Student: Which surface does this nanobody cover? The target is PDZ and LIM domain protein 2, joined to a C-terminal peptide from nonstructural protein 1.

Target: MALTVDVAGPAPWGFRITGGRDFHTPIMVTKVAERGKAKDADLRPGDIIVAINGESAEGMLHAEAQSKIRQSPSPLRLQLDRSTIESEV

Starting nanobody: EVQLQASGGGLVQAGGSLRLSCAASGSIPSNTWMAWYRQSPGKERELVAKSMLEVSLYADSVKGRFTISNDAAKNTVDLQMNSLKPEDTAVYYCNAREVPLSPAERPTPQVWGQGTQVTVSS

Predicted complex (target, then binder):
Amino acid sequence: MALTVDVAGPAPWGFRITGGRDFHTPIMVTKVAERGKAKDADLRPGDIIVAINGESAEGMLHAEAQSKIRQSPSPLRLQLDRSTIESEV
Amino acid sequence: EVQLQASGGGLVQAGGSLRLSCAASGSIPSNTWMAWYRQSPGKERELVAKSMLEVSLYADSVKGRFTISNDAAKNTVDLQMNSLKPEDTAVYYCNAREVPLSPAERPTPQVWGQGTQVTVSS
């Protein structure tokens, strides 16, 4: 399921990512802080980040994605590919 | 061409446990969702659990009772099913679906294993 979330700033955003071109995996949200800005925006573990502030995440190195997120102005806009259990069948 | 083989099904009383295993015939890329689906007679196949890397996702109906895990030594993806209910009775299928790393990559068709029957009696 494709969707967009806006995380209200300023940093810290309250989530962690894994993956990137250098790891041969998609950039994916792994953890979302229980009481953080990403949680308030309904970001979820397992979300694949396909764009950061309109810039495609395709081919980004892990550190590049982290830098673009950390240095984002408010809001941080993420385009996601979300795997939903109830809607996948 | 990877092939998947599900096993571990059987008959169990309500409240019991079963462990399903999905064996892969070859290397599974790390950008792959490994999943368990189930299908009861007269119903559509439904996703039960899926996993990629350190992330595991579950259907609400099985949260807290089922655990999906990888066993790298056996090259399997396992589903531990605890506190089983008659509603869990179904044929269980394992599935692999690769997530492309770029739009230029050719999509890999998803792979299904043969089903394994789980029957939970009251």

Tutor: It covers the target's strands around Met28 and Thr30, the His24–Pro26 loop, Glu58, and the tail near Ile85. Numbering is sequential along each chain, nanobody included. All structures and binding changes here are computed predictions rather than measurements.

Student: What does L53F do in the binder's CDR2?

Tutor: Leu53 rests against the target's Thr25 and Met28. The mutant is predicted to bind worse. It has no reliable placement, perhaps because the rigid ring fits poorly.

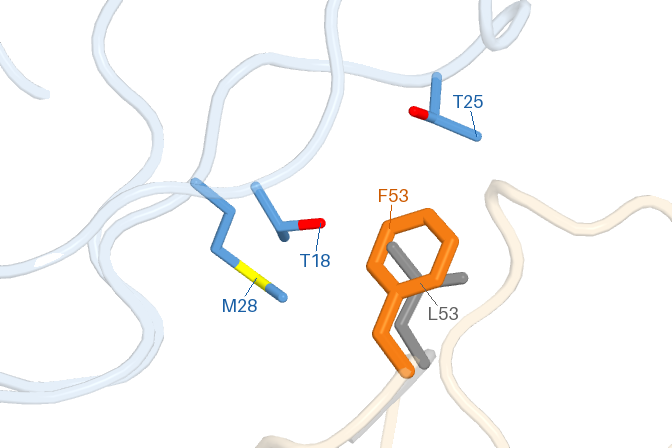
L53F near Thr18, Thr25 and Met28, with the old side chain gray, the new one orange and target residues blue. In every panel, a dashed line is a polar contact in that particular model; the text goes by what most predictions agree on, which may be fewer bonds.

Student: And M52E next door?

Tutor: Met52 contacts the target's Met28. Predicted affinity falls. The pose becomes uncertain, and burying a charge against methionine is probably costly.

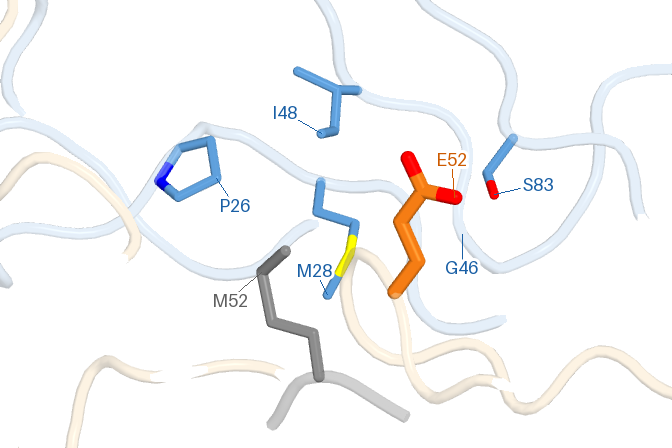
M52E overlaid on the parent's pose, near target Pro26, Met28 and Ile48.

Student: What about L57F, also in CDR2?

Tutor: Leu57 only grazes the target's Pro45. The substitution is expected to hurt. No dependable pose emerges, and so light a contact does little to explain why.

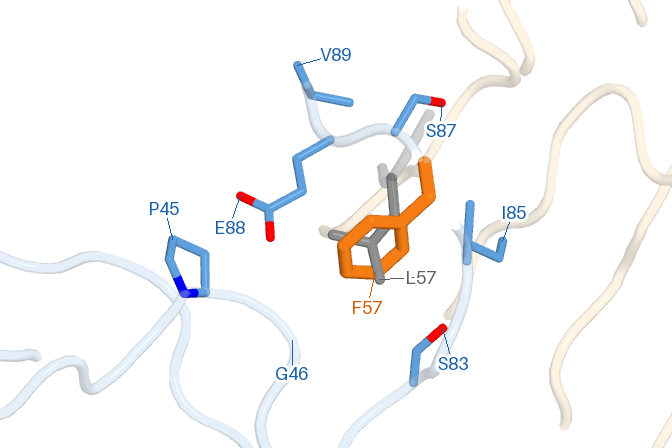
L57F near target Pro45, Gly46 and Ile85.

Student: Suppose we combine N31Y+S102R.

Tutor: Asn31 in CDR1 brushes the target's His24 and Pro26, while Ser102 in CDR3 meets its Glu58. The modelled interaction gets weaker. The placement is doubtful, and either substitution could be responsible.

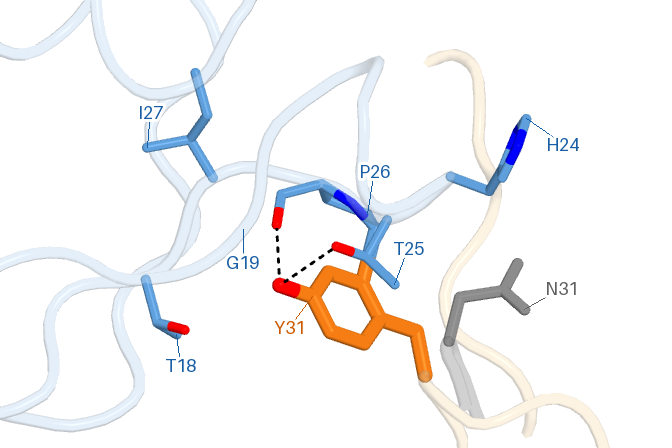
N31Y near target His24, Thr25 and Pro26.

Student: And N31L alone?

Tutor: It replaces that same lightly touching asparagine, and is predicted to bind worse. With no trustworthy pose, I can only suggest that this loop edge prefers a small polar residue.

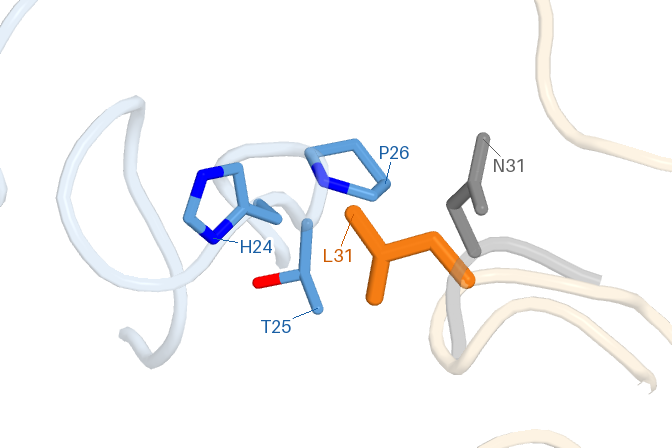
N31L overlaid on the parent's pose, near target His24, Thr25 and Pro26.

Student: How about E54P in CDR2?

Tutor: Glu54 lies against the target's Thr30. Predicted affinity rises sharply, and this mutant becomes the parent. Pro54 reaches both Thr18 and Thr30, although binder Leu53 loses its contacts. Proline may steady the loop while offering the threonines a compact, nonpolar surface.

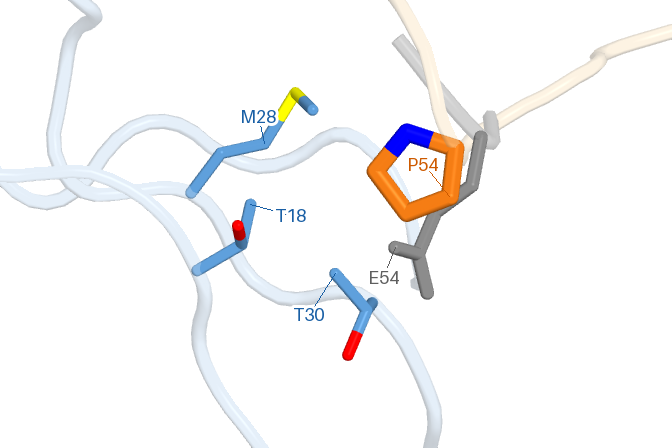
E54P near target Thr18, Met28 and Thr30.

Student: What happens with L101Y in CDR3?

Tutor: Leu101 nestles against the target's His24, Thr25 and Pro26. The modelled interaction gets much weaker. Tyrosine touches Arg21 and Thr25 and hydrogen-bonds to the Gly59 backbone, but leaves His24 and Pro26. Binder Met52 and Val99 also lose contacts, so the new bond probably cannot repay the disturbed fit.

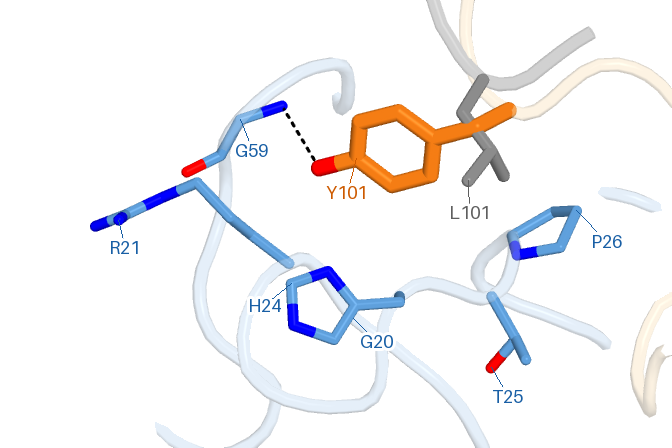
L101Y near target Arg21, His24, Thr25, Pro26 and Gly59.

Student: And V55Y in CDR2?

Tutor: Val55 sits against the target's Met28, Thr30 and Gly46. Tyrosine is expected to hurt badly. The pose is unresolved; the space likely suits only a small side chain.

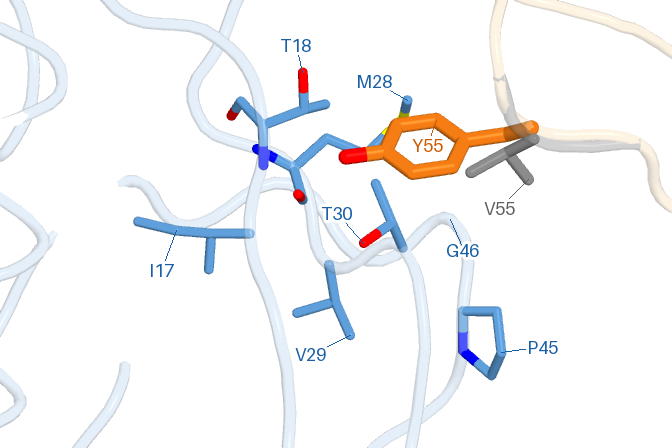
V55Y overlaid on the parent's pose, near target Met28, Thr30 and Gly46.

Student: What of M52L+R97H?

Tutor: Met52 now touches the target's Pro26 and Met28, and Arg97 in CDR3 forms a salt bridge with its Glu86. Predicted affinity falls steeply, with no credible pose. Branching at 52 or losing the bridge might matter, but this pair cannot separate them.

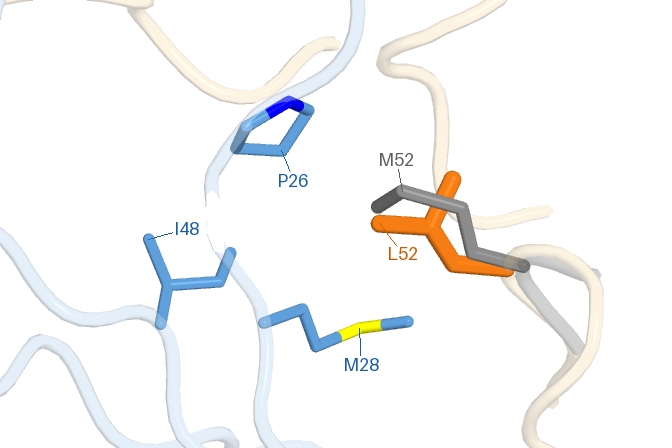
M52L near target Pro26, Met28 and Ile48.

Student: And S102K?

Tutor: Ser102 only skims the target's Glu58 in this parent. Predicted affinity is about unchanged, so the parent stays. Lysine leans on Glu58 without a salt bridge, which suggests that a nearby opposite charge is not enough.

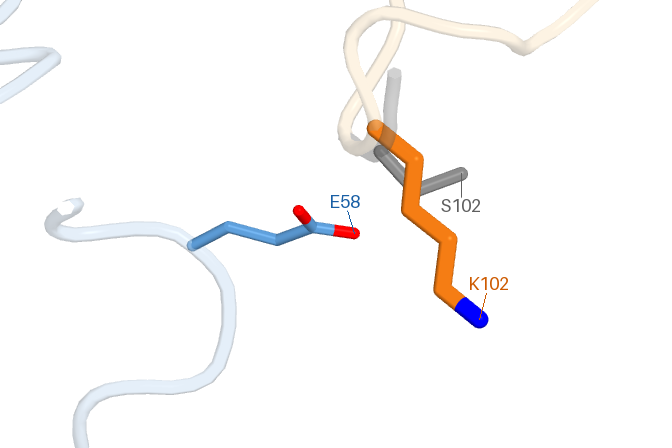
S102K beside target Glu58.

Student: What about S30P+R97K?

Tutor: Ser30 in CDR1 hydrogen-bonds to the backbone of the target's His24, and Arg97 pairs with Glu86. The mutant is predicted to bind better, and both substitutions carry forward. Pro30 lies against His24 and Thr25, while Lys97 makes no lasting target contact. Proline may firm up CDR1, but neither substitution can be credited separately.

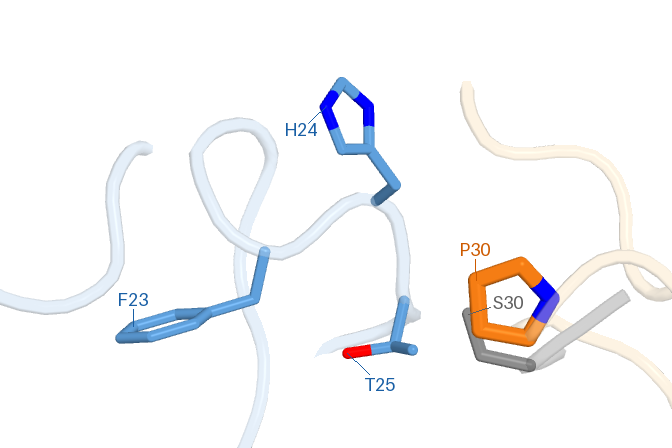
S30P near target Phe23, His24 and Thr25.

Student: How does L101R fare?

Tutor: Leu101 contacts the target's His24–Pro26 loop and shares a backbone hydrogen bond with Gly59. The modelled interaction gets weaker. Arginine merely brushes His24 and Glu58. As with tyrosine, a longer, more polar side chain seems to forfeit leucine's close fit.

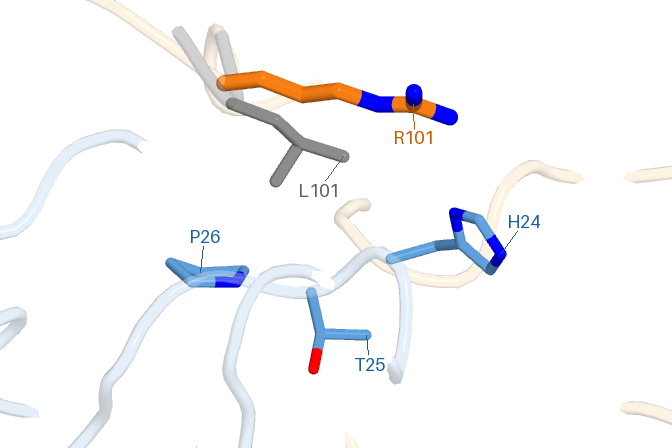
L101R near target His24, Thr25 and Pro26.

Student: And P54N+L57W?

Tutor: Pro54 touches the target's Thr30, and Leu57 now meets its Ile85. The pair is predicted to bind far worse. No placement is convincing; a looser loop, tryptophan's bulk, or both could be the cause.

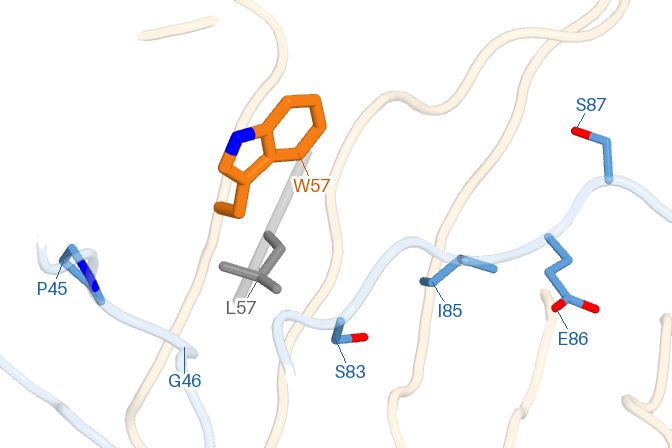
L57W near target Pro45, Gly46 and Ile85.

Student: What about L57I+V99D?

Tutor: Leu57 contacts the target's Ile85, and Val99 in CDR3 contacts its Pro26 and Ile48. Together they are expected to hurt greatly. The pose is uncertain. Aspartate would suit those nonpolar neighbors poorly, though isoleucine's different branching may also contribute.

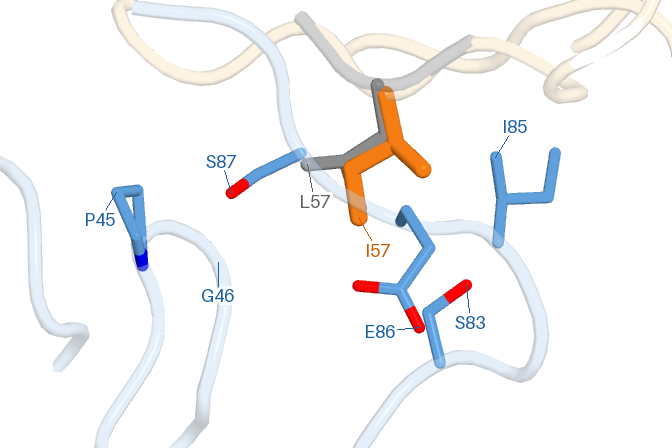
L57I overlaid on the parent's pose, near target Pro45, Gly46 and Ile85.

Student: What if P54E restores the glutamate?

Tutor: Pro54 rests on the target's Thr30, and replacing it makes predicted affinity fall. Glu54 touches Thr18 and Thr30, and binder Leu53 regains its contacts, but Lys50, Val55 and Val99 each lose one. Since glutamate can reach both threonines too, proline's advantage probably lies in shaping the loop.

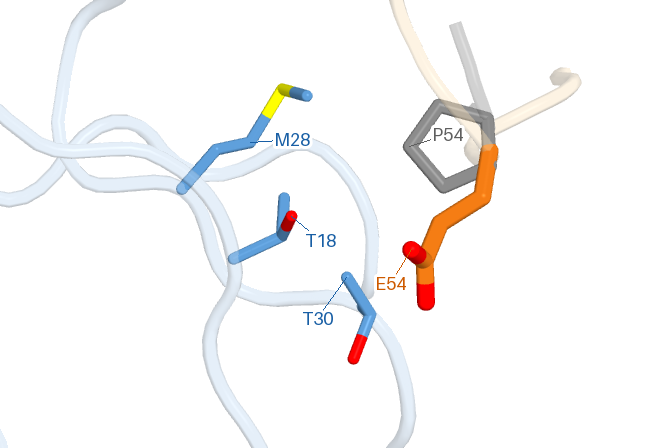
P54E near target Thr18, Met28 and Thr30.

Student: And P103S in CDR3?

Tutor: Pro103 leans against the target's Glu58. The modelled interaction gets stronger, making this the parent. Ser103 hydrogen-bonds to Glu58 through both backbone and side chain, and Ser102 adds a bond too. The gain likely comes from supplying a hydroxyl and a backbone NH, both of which proline lacks.

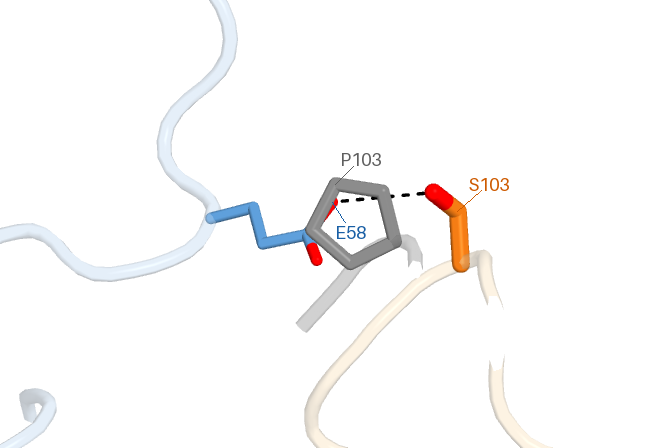
P103S beside target Glu58.

Student: What does W33Y do in CDR1?

Tutor: Trp33 lies against the target's Met28. The substitution is expected to hurt. Tyrosine makes only glancing contact with Met28, Gly46 and Ile48, so its smaller ring probably covers this patch less well.

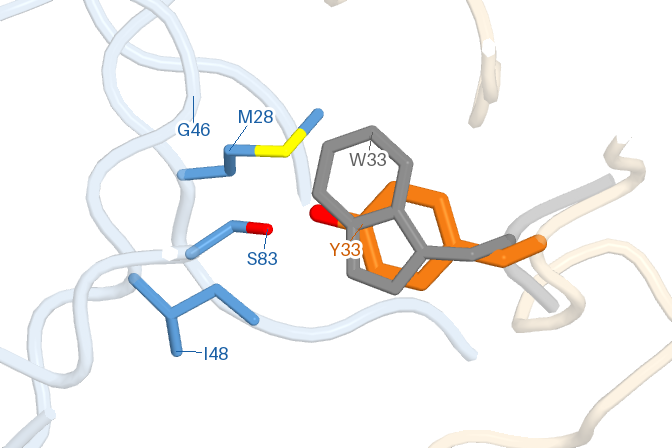
W33Y near target Met28, Gly46 and Ile48.

Student: Which design comes out best overall?

Tutor: The one carrying S30P+E54P+R97K+P103S. It is predicted to bind far better than the starting nanobody, and its interface is modelled with confidence.

Final nanobody: EVQLQASGGGLVQAGGSLRLSCAASGSIPPNTWMAWYRQSPGKERELVAKSMLPVSLYADSVKGRFTISNDAAKNTVDLQMNSLKPEDTAVYYCNAKEVPLSSAERPTPQVWGQGTQVTVSS

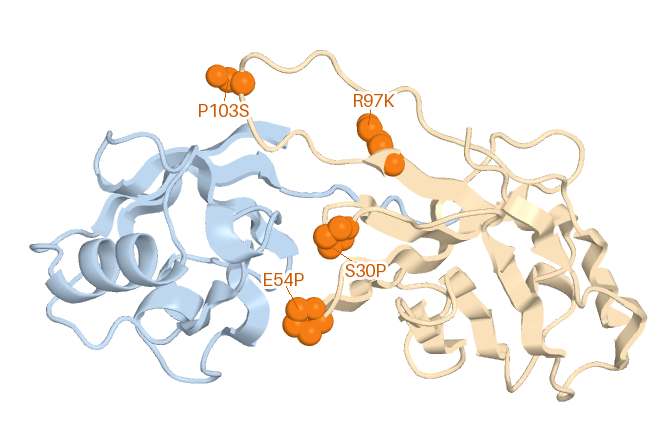
The final complex, with the target pale blue, the binder pale orange and the substituted side chains as orange spheres.

Student: So what does this target want from a binder?

Tutor: The predictions favor closely fitted nonpolar side chains around the target's Met28: the broad ring of Trp33, flexible Met52 and small Val55. They favor proline at binder position 54, by Thr18 and Thr30, and leucine at 101, against the His24–Pro26 loop. Binder Val99 covers Ile48, framework Leu47 meets Ile85, and Lys50 hydrogen-bonds to Ser83, though none of these was varied alone.

At the target's Glu58, the predictions favor small hydrogen-bond donors, as in Ser102 and Ser103, while lysine at 102 adds nothing. Pro30 and Lys97 are supported only as a pair, which suggests the Glu86 salt bridge is dispensable in that setting. The things to avoid are charge at binder positions 52, 54 and 101, aromatic rings at 53, 55, 57 and 101, leucine at 31, and a smaller ring at 33.